# Recognition of RimM by a two-helix minibinder

The target is the ribosome maturation factor RimM from Chromatiales: MTDERRVVLGRVGGLYGVRGWVKLWSFTDPLENLLDYAELELNRDGRWEKVRMAEGRRQNEALVARFEGCSDRDQAARFVGAELAVERDRLPAPAEGEYYWADLVGLRVITTEGVELGVVENMMATGANDVMVVKGERERLLPFLPGRYVNEVDLAGGRIVVDWDPDF

The starting design is a 71-residue minibinder: SEEEKVKAVLEVFIELYNGLLMELQRLIRILRDNEGKMSKEEEEMVIKKIMMVIRLMARLTQNYIDYLKKR

Here is the predicted structure of the unmutated complex.
């Protein structure tokens, strides 16, 4: 598969004012990095279209933005609920030892003893570690903690090696 | 030893469960603190996340129970 996969970076949450602005829920870190993407893909009801960011700013713990061609509340309303994405190859290289969740989803998870647990179905932030949700014979939750439970992340080989009891 | 393995599984179970509980509490605070201030879509997104966290806590707990039964 090419790295042209879409990576969802945020979602349109609601209207902001009457001049075409919307509230954005950003999944980037820091939150305002979503605003650095001048062109994004927007999905509403399974249909993707390209949109361009005309203006945007962080406002406390939220983002507000306006797409090009969107200048009133009626025009903005059709974007509410939509996912915002970019192609994977537009993401900057991660820092050493860090990984995008998009790169981890789909990898095979294998214990240090060679037992296949399944594939990473999803990643999730918690109040502690990020968690891999691994789909196999049963659904498992593993902490994504390199150096403790995760011994190796091999993106090229398509696998993650974990120190994990397969009975759990 | 077997005792060490069981202890390690309990420790990671507790770590995972507490992390999920903290995330659940955070999401509930978002709903409570923003009542009347969220669009329908924002609220549905948070509720969907809450439902997923609860489901995962139940799965984690069942996995631990099943682990103990194998011992």

All structures and binding outcomes described here are computed, and none comes from an assay.

The site centres on a nonpolar surface formed by RimM's M124, V131, V133, L141 and P143, against which the binder sets L16, L20 and L56. Nearby, both binder helices gather around the target's terminal F168, close to its acidic D165 and D167. The binder's connecting loop and the start of helix 2 reach another patch, around RimM's G13, K23 and W25.

Each mutant is compared with the working design, the best so far. Substitutions always refer to the binder.

## 1. K5R/Y67F

K5R/Y67F ranks level with the starting design and is not kept. In helix 1, R5 forms salt bridges with target D165 and D167, where lysine had no lasting partner. In helix 2, F67 still lies against target D167 and F168 but lacks the hydroxyl that hydrogen-bonded to D165. The gain and loss may cancel, or both may matter little.

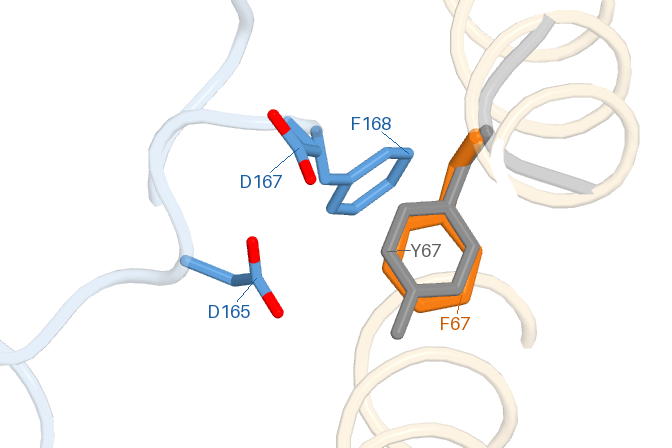
Y67F beside target D165, D167 and F168, with the old side chain gray, the new one orange and target residues blue. Throughout, dashed lines are the polar contacts of just the one model drawn; the discussion ignores those that don't recur across predictions.

## 2. G19A/K49E

G19A/K49E is predicted to be harmless, but brings no gain and is set aside. In helix 1, position 19 trades a backbone hydrogen bond with target G127 for packing against T126, suggesting that this target loop can accommodate a methyl group. Position 49 in helix 2 makes no persistent contact with either charge.

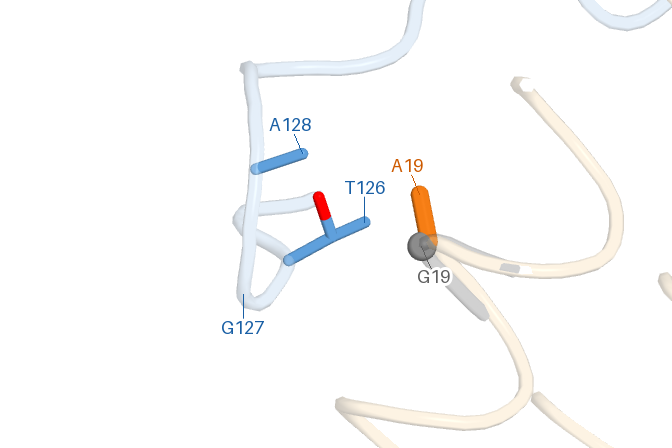
G19A beside target T126, G127 and A128.

## 3. K37R/E42N

K37R/E42N ranks higher and becomes the working design. The contacts do not explain why. In the binder's loop, K37 grazed target K23, whereas R37 has no regular partner. In helix 2, N42 gives up glutamate's packing on target G13 and its salt bridge with K23. Binder S39, E41 and M45 also lose contacts with this patch. Neither substitution can be credited alone.

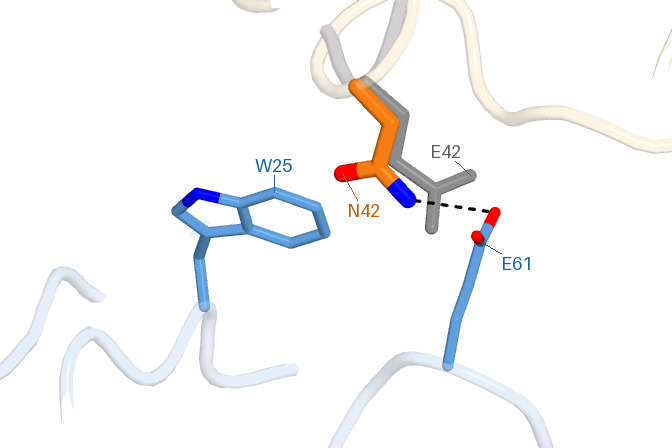
E42N with target W25 and E61, the old binder overlaid on the new pose.

## 4. V12T/M52E

V12T/M52E leaves the ranking about the same and is not adopted. Threonine, similar in shape to valine, keeps helix 1 against target Y149, W164 and F168, adding a hydrogen bond to Y149 but losing P143. In helix 2, E52 only brushes target M124, where methionine packed. Binder F13 and L16 lose contact with target F168 and L141, respectively, at no evident net cost.

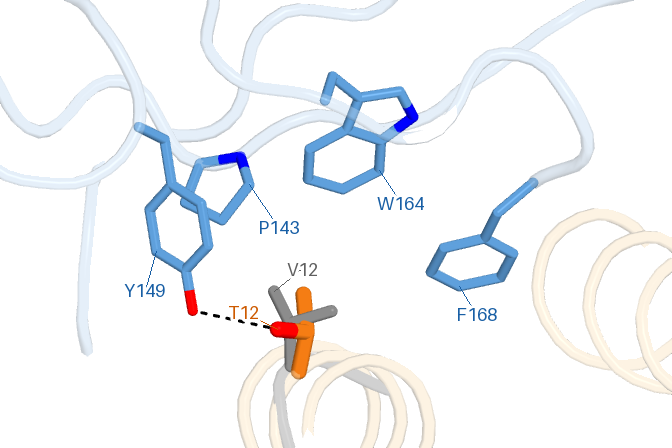
V12T with target P143, Y149, W164 and F168, the old binder overlaid on the new pose.

## 5. K5R/M22Q

The working design stays in place after K5R/M22Q, which is predicted to be neutral. R5 gains a salt bridge with target D165, and Q22 in helix 1 rests on target G127 as methionine did. That loop contact appears not to require a nonpolar side chain.

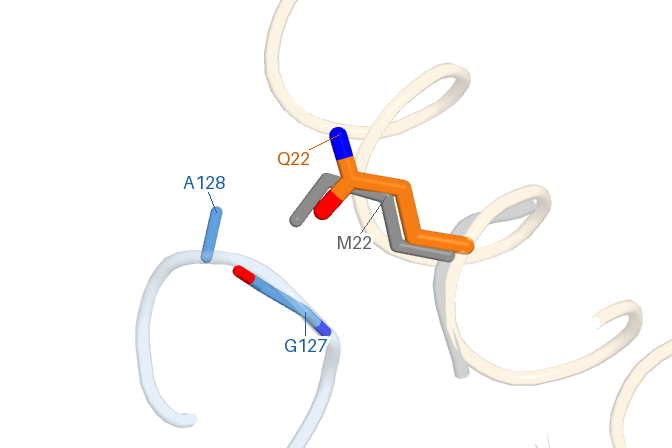
M22Q beside target G127 and A128.

## 6. F13S/L20N

F13S/L20N ranks lower and is discarded. In helix 1, F13 packed against target F168 and L20 against target M124, while their polar replacements only skim the surface. Binder E23 also loses target T126, and L60 loses target F168. Poorer coverage of nonpolar surface is a plausible cause, though each substitution's share is unknown.

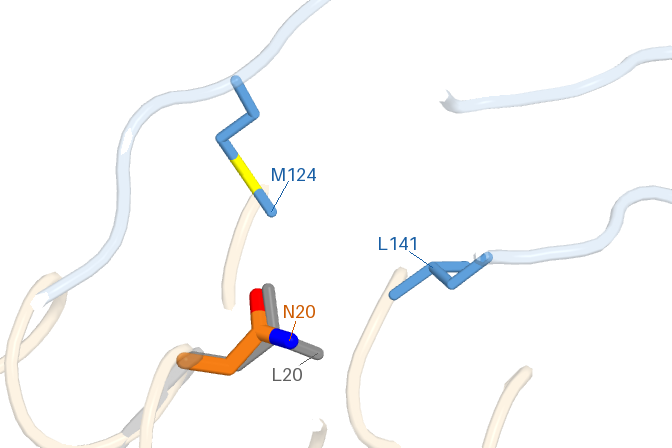
L20N with target M124 and L141, the old binder overlaid on the new pose.

## 7. K5R/L20F

K5R/L20F ranks alongside the working design without replacing it. This time R5 finds no lasting partner. The F20 ring meets target T126, V131 and L141 instead of leucine's partner M124, and target L141 exchanges contact with binder L16 for L60. The central surface seems to accept a larger nonpolar residue by redistributing its packing.

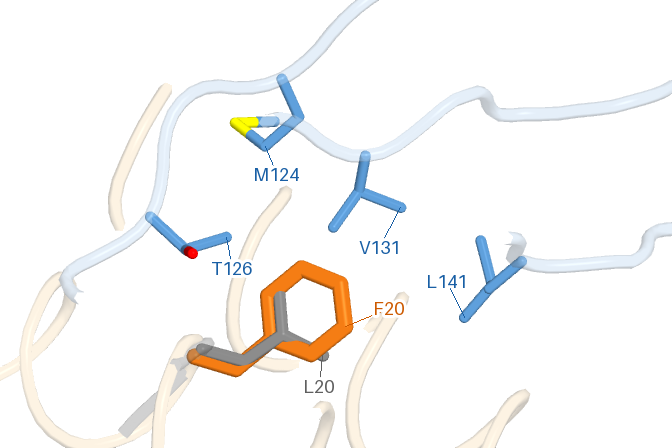
L20F with target M124, T126, V131 and L141, the old binder overlaid on the new pose.

## 8. N42I/N63Y

N42I/N63Y is predicted to be harmful and is dropped. In helix 2, the previously unengaged position 42 now packs against target R11 and W25. Y63 retains asparagine's contacts with target F168 and the E139 backbone, and adds hydrogen bonding and packing with E139.

However, the binder shifts. K49 gains target M124 and R59 forms a salt bridge with target E139, but L56, L60 and K70 lose target V133, F168 and D167, respectively. The local gains may come at the expense of the overall fit.

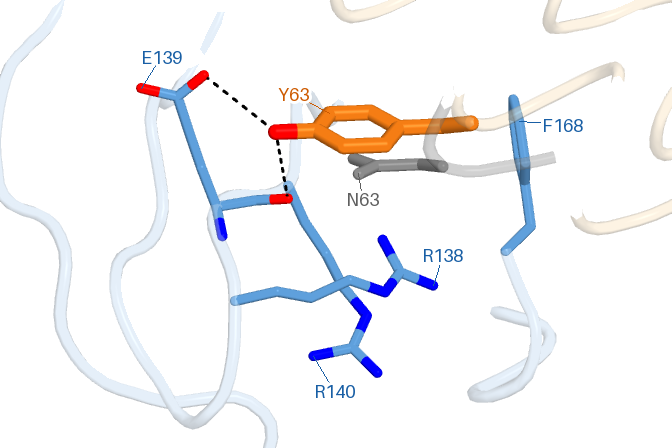
N63Y beside target R138, E139, R140 and F168.

## 9. V12T/Y17F

No clear change in rank follows V12T/Y17F, so neither substitution is retained. T12 again hydrogen-bonds to target Y149 and loses P143, while position 17 in helix 1 stays unengaged. Binder F13 loses target F168, and L20 replaces L16 against target L141. Threonine again looks like an even trade for valine.

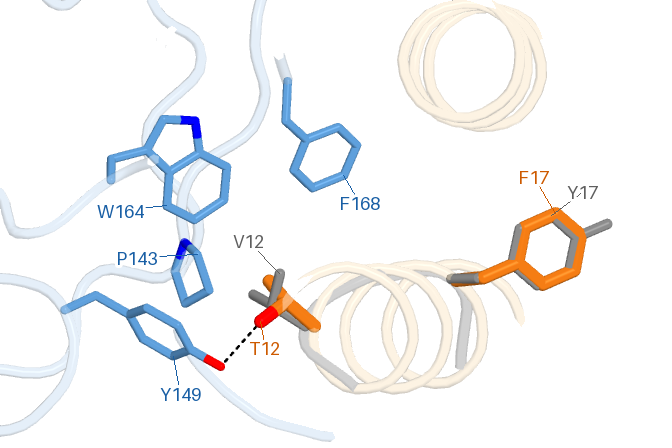
V12T/Y17F with target P143, Y149, W164 and F168, the old binder overlaid on the new pose.

## 10. L20F/Y67F

L20F/Y67F is predicted to be harmless, and the working design stands. F20 again leaves target M124 for T126, V131 and L141, as binder L16 loses target L141. F67 preserves tyrosine's packing on target D167 and F168, suggesting that the ring suffices. Elsewhere, binder E41 and N42 meet target D45 and R44, while binder R26 approaches the like-charged target R11.

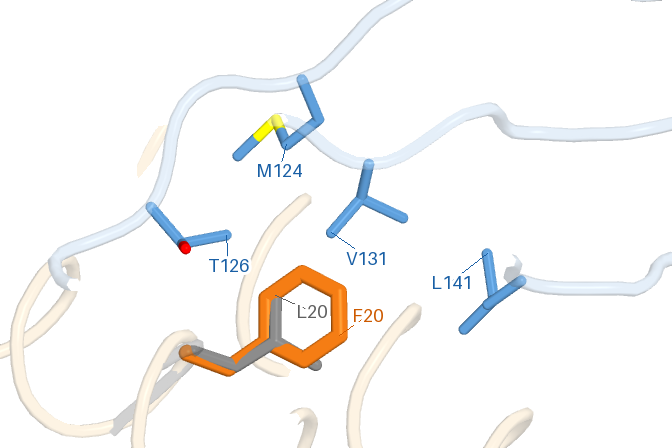
L20F near target M124, T126, V131 and L141, the old binder overlaid on the new pose.

## 11. K7R/M52E

K7R/M52E ranks about the same and is not carried forward. Position 7 in helix 1 holds no stable contact as lysine or arginine. E52 again loosens the contact with target M124, so methionine's packing here appears dispensable.

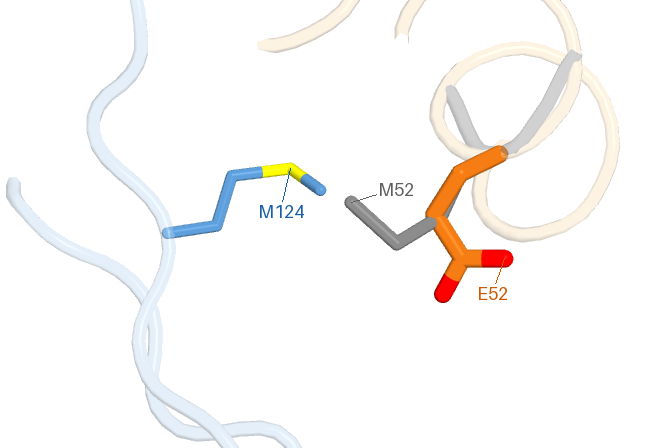
M52E with target M124, the old binder overlaid on the new pose.

## 12. L20Q/E23R

L20Q/E23R ranks far lower and is rejected. Q20 still reaches target M124 and adds L141, but brings an amide to a nonpolar surface. A turn along helix 1, R23 loses glutamate's packing on target T126 and only grazes M124 and A125.

The binder moves, breaking the hydrogen bonds from E15 to target Y149 and from G19 to target G127, while N63 engages target R138. The buried polarity, the charge reversal or both could be unseating helix 1.

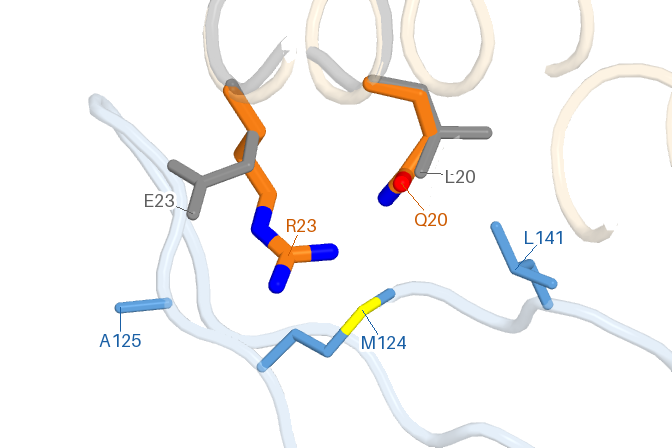
L20Q/E23R with target M124, A125 and L141, the old binder overlaid on the new pose.

## 13. R37K/K70A

R37K/K70A is predicted to make little difference and is not kept. Position 37 remains without a regular partner. Near the end of helix 2, A70 loses lysine's packing on target D167 but also removes a positive charge near target R138, effects that may offset each other. Binder V9 gains contact with target D165.

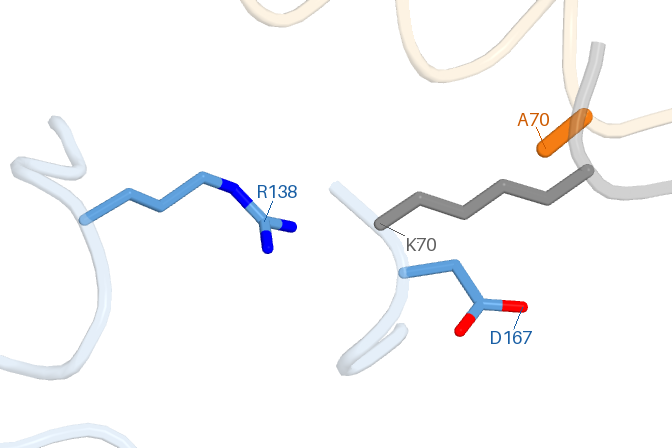
K70A beside target R138 and D167.

## 14. N42E/N63D

With N42E/N63D the design ranks lower, and the pair is dropped. Unlike asparagine, E42 packs on target G13 and W25, forms a salt bridge with K23 and hydrogen-bonds to W25. Binder S39 and M45 recover contacts nearby.

D63 keeps target F168 but exchanges the hydrogen bond to the E139 backbone for a salt bridge with R138. The binder shifts, and R59 loses its packing on target E139. Both replacements of N63 thus accompany a shift and a lower rank, hinting that asparagine helps position helix 2, although both mutants also alter position 42.

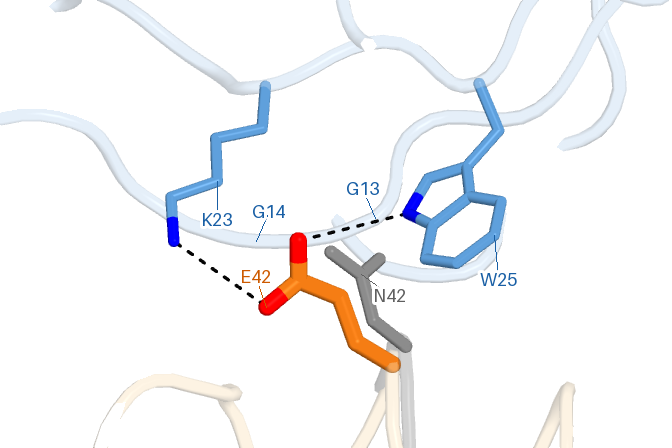
N42E with target G13, G14, K23 and W25, the old binder overlaid on the new pose.

## 15. E41F/N42E

E41F/N42E is predicted to be helpful, and both substitutions enter the working design. Neither position previously held a lasting contact. F41 now lies across target R11, G13, V80 and G81, where the glycines leave backbone accessible to a flat ring. E42 again engages target G13, K23 and W25.

The binder's loop joins in: R37 makes a backbone hydrogen bond to target K23, M38 rests on target W25, and S39 hydrogen-bonds to the target G13 backbone. Since N42E also appears in the preceding mutant, F41 is a plausible contributor, but it is not tested alone.

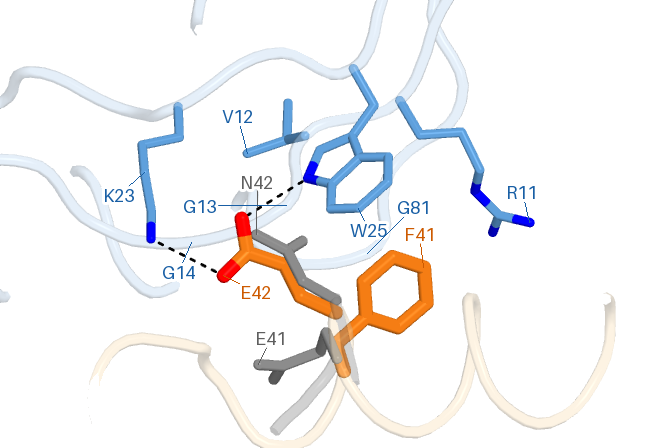
E41F/N42E with target R11, G13, K23, W25 and G81, the old binder overlaid on the new pose.

## 16. E23F/F41S

E23F/F41S is predicted to be very harmful and is discarded. F23 keeps glutamate's contact with target T126, and binder L20 gains target L141. S41, however, only skims target G13, V80 and G81 and no longer reaches R11. Losing the ring is the most visible explanation, though removing the charge at position 23 may also be costly.

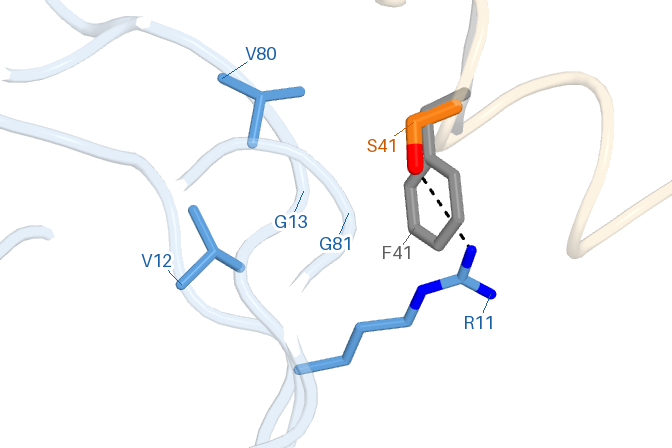
F41S beside target R11, V12, G13, V80 and G81.

## 17. V9I/Y64E

V9I/Y64E ranks on a par with the working design, which is retained. In helix 1, I9 meets target F168 as valine did, while in helix 2, E64 has only a glancing contact in place of tyrosine's packing. Binder V12 and F13 also lose that ring, and the former loses target P143. The cluster around target F168 seems to tolerate some thinning.

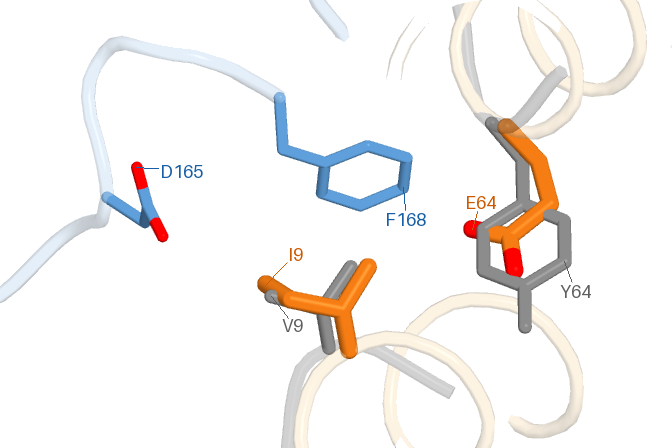
V9I/Y64E beside target D165 and F168.

## 18. E42W/L56I

E42W/L56I ranks much lower and is not adopted. W42 still packs against target W25 but loses the hydrogen bond to it, the K23 salt bridge and the G13 contact. Binder R37 and M38 release this patch too.

In helix 2, I56 keeps leucine's target partners M124, V133 and L141, while binder L20 gains target T126 and L60 gains target L141. Disruption around position 42 may explain the fall, but isoleucine's branching near the backbone could also suit the helix less well.

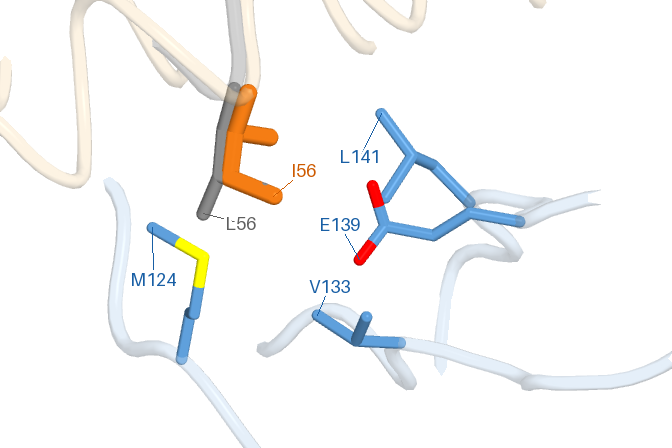
L56I beside target M124, V133, E139 and L141.

## 19. L16P/Y64N

L16P/Y64N is predicted to be strongly harmful and is rejected. L16 sat against target V131, L141 and P143, whereas proline scarcely reaches V131 and lacks the backbone NH needed for helical hydrogen bonding. N64 still meets target F168, but binder F13 and N63 lose it. Binder L20 replaces E23 against target T126, and L60 gains target L141. Because position 64 tolerates glutamate in mutant 17, the proline within helix 1 is the likelier cause.

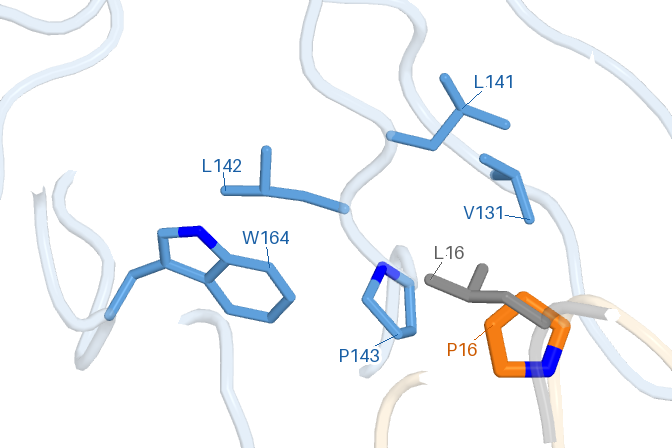
L16P beside target V131, L141, L142, P143 and W164.

## The final design

The best design overall is mutant 15: SEEEKVKAVLEVFIELYNGLLMELQRLIRILRDNEGRMSKFEEEMVIKKIMMVIRLMARLTQNYIDYLKKR

It ranks far higher than the starting design, and its interface is predicted with confidence. Because position 42 returns to glutamate, its net substitutions are K37R/E41F.

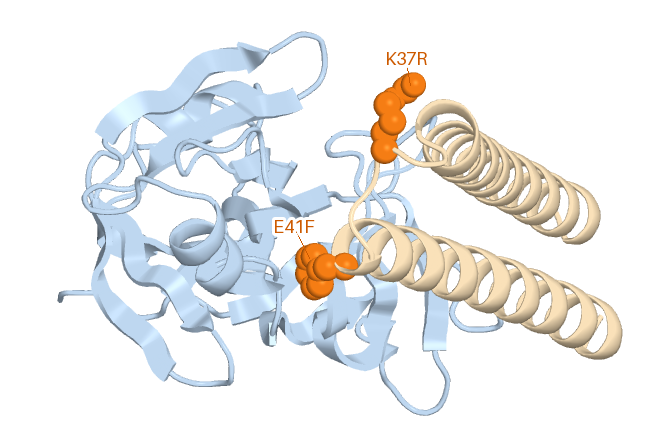
The final complex, with RimM pale blue, the binder pale orange and the side chains that differ from the start as orange spheres.

## What RimM wants from a binder

The predictions favor nonpolar side chains over RimM's central strands: leucine at binder positions 16 and 56, and leucine or phenylalanine at 20. Binder V9, V12, F13, L60, Y64 and Y67 surround target F168, with some room for variation. The favored pose also retains polar links from binder E15 to target R148 and Y149, and from N63 to the target E139 backbone.

At the patch around RimM's G13, the predictions favor an aromatic ring at binder position 41, together with E42 facing target K23 and W25. Glutamate is not a general requirement, since an earlier mutant ranks higher while losing it.

Because substitutions come in pairs, the cautions are inferences. The predictions argue against proline at binder position 16, polar amides at 20, serine at 13 or 41, bulky hydrophobic residues at 42, and replacing E23 or N63. Added salt bridges at position 5 bring no predicted gain. What they favor most is covering both the central surface and the glycine-rich patch without displacing the helices.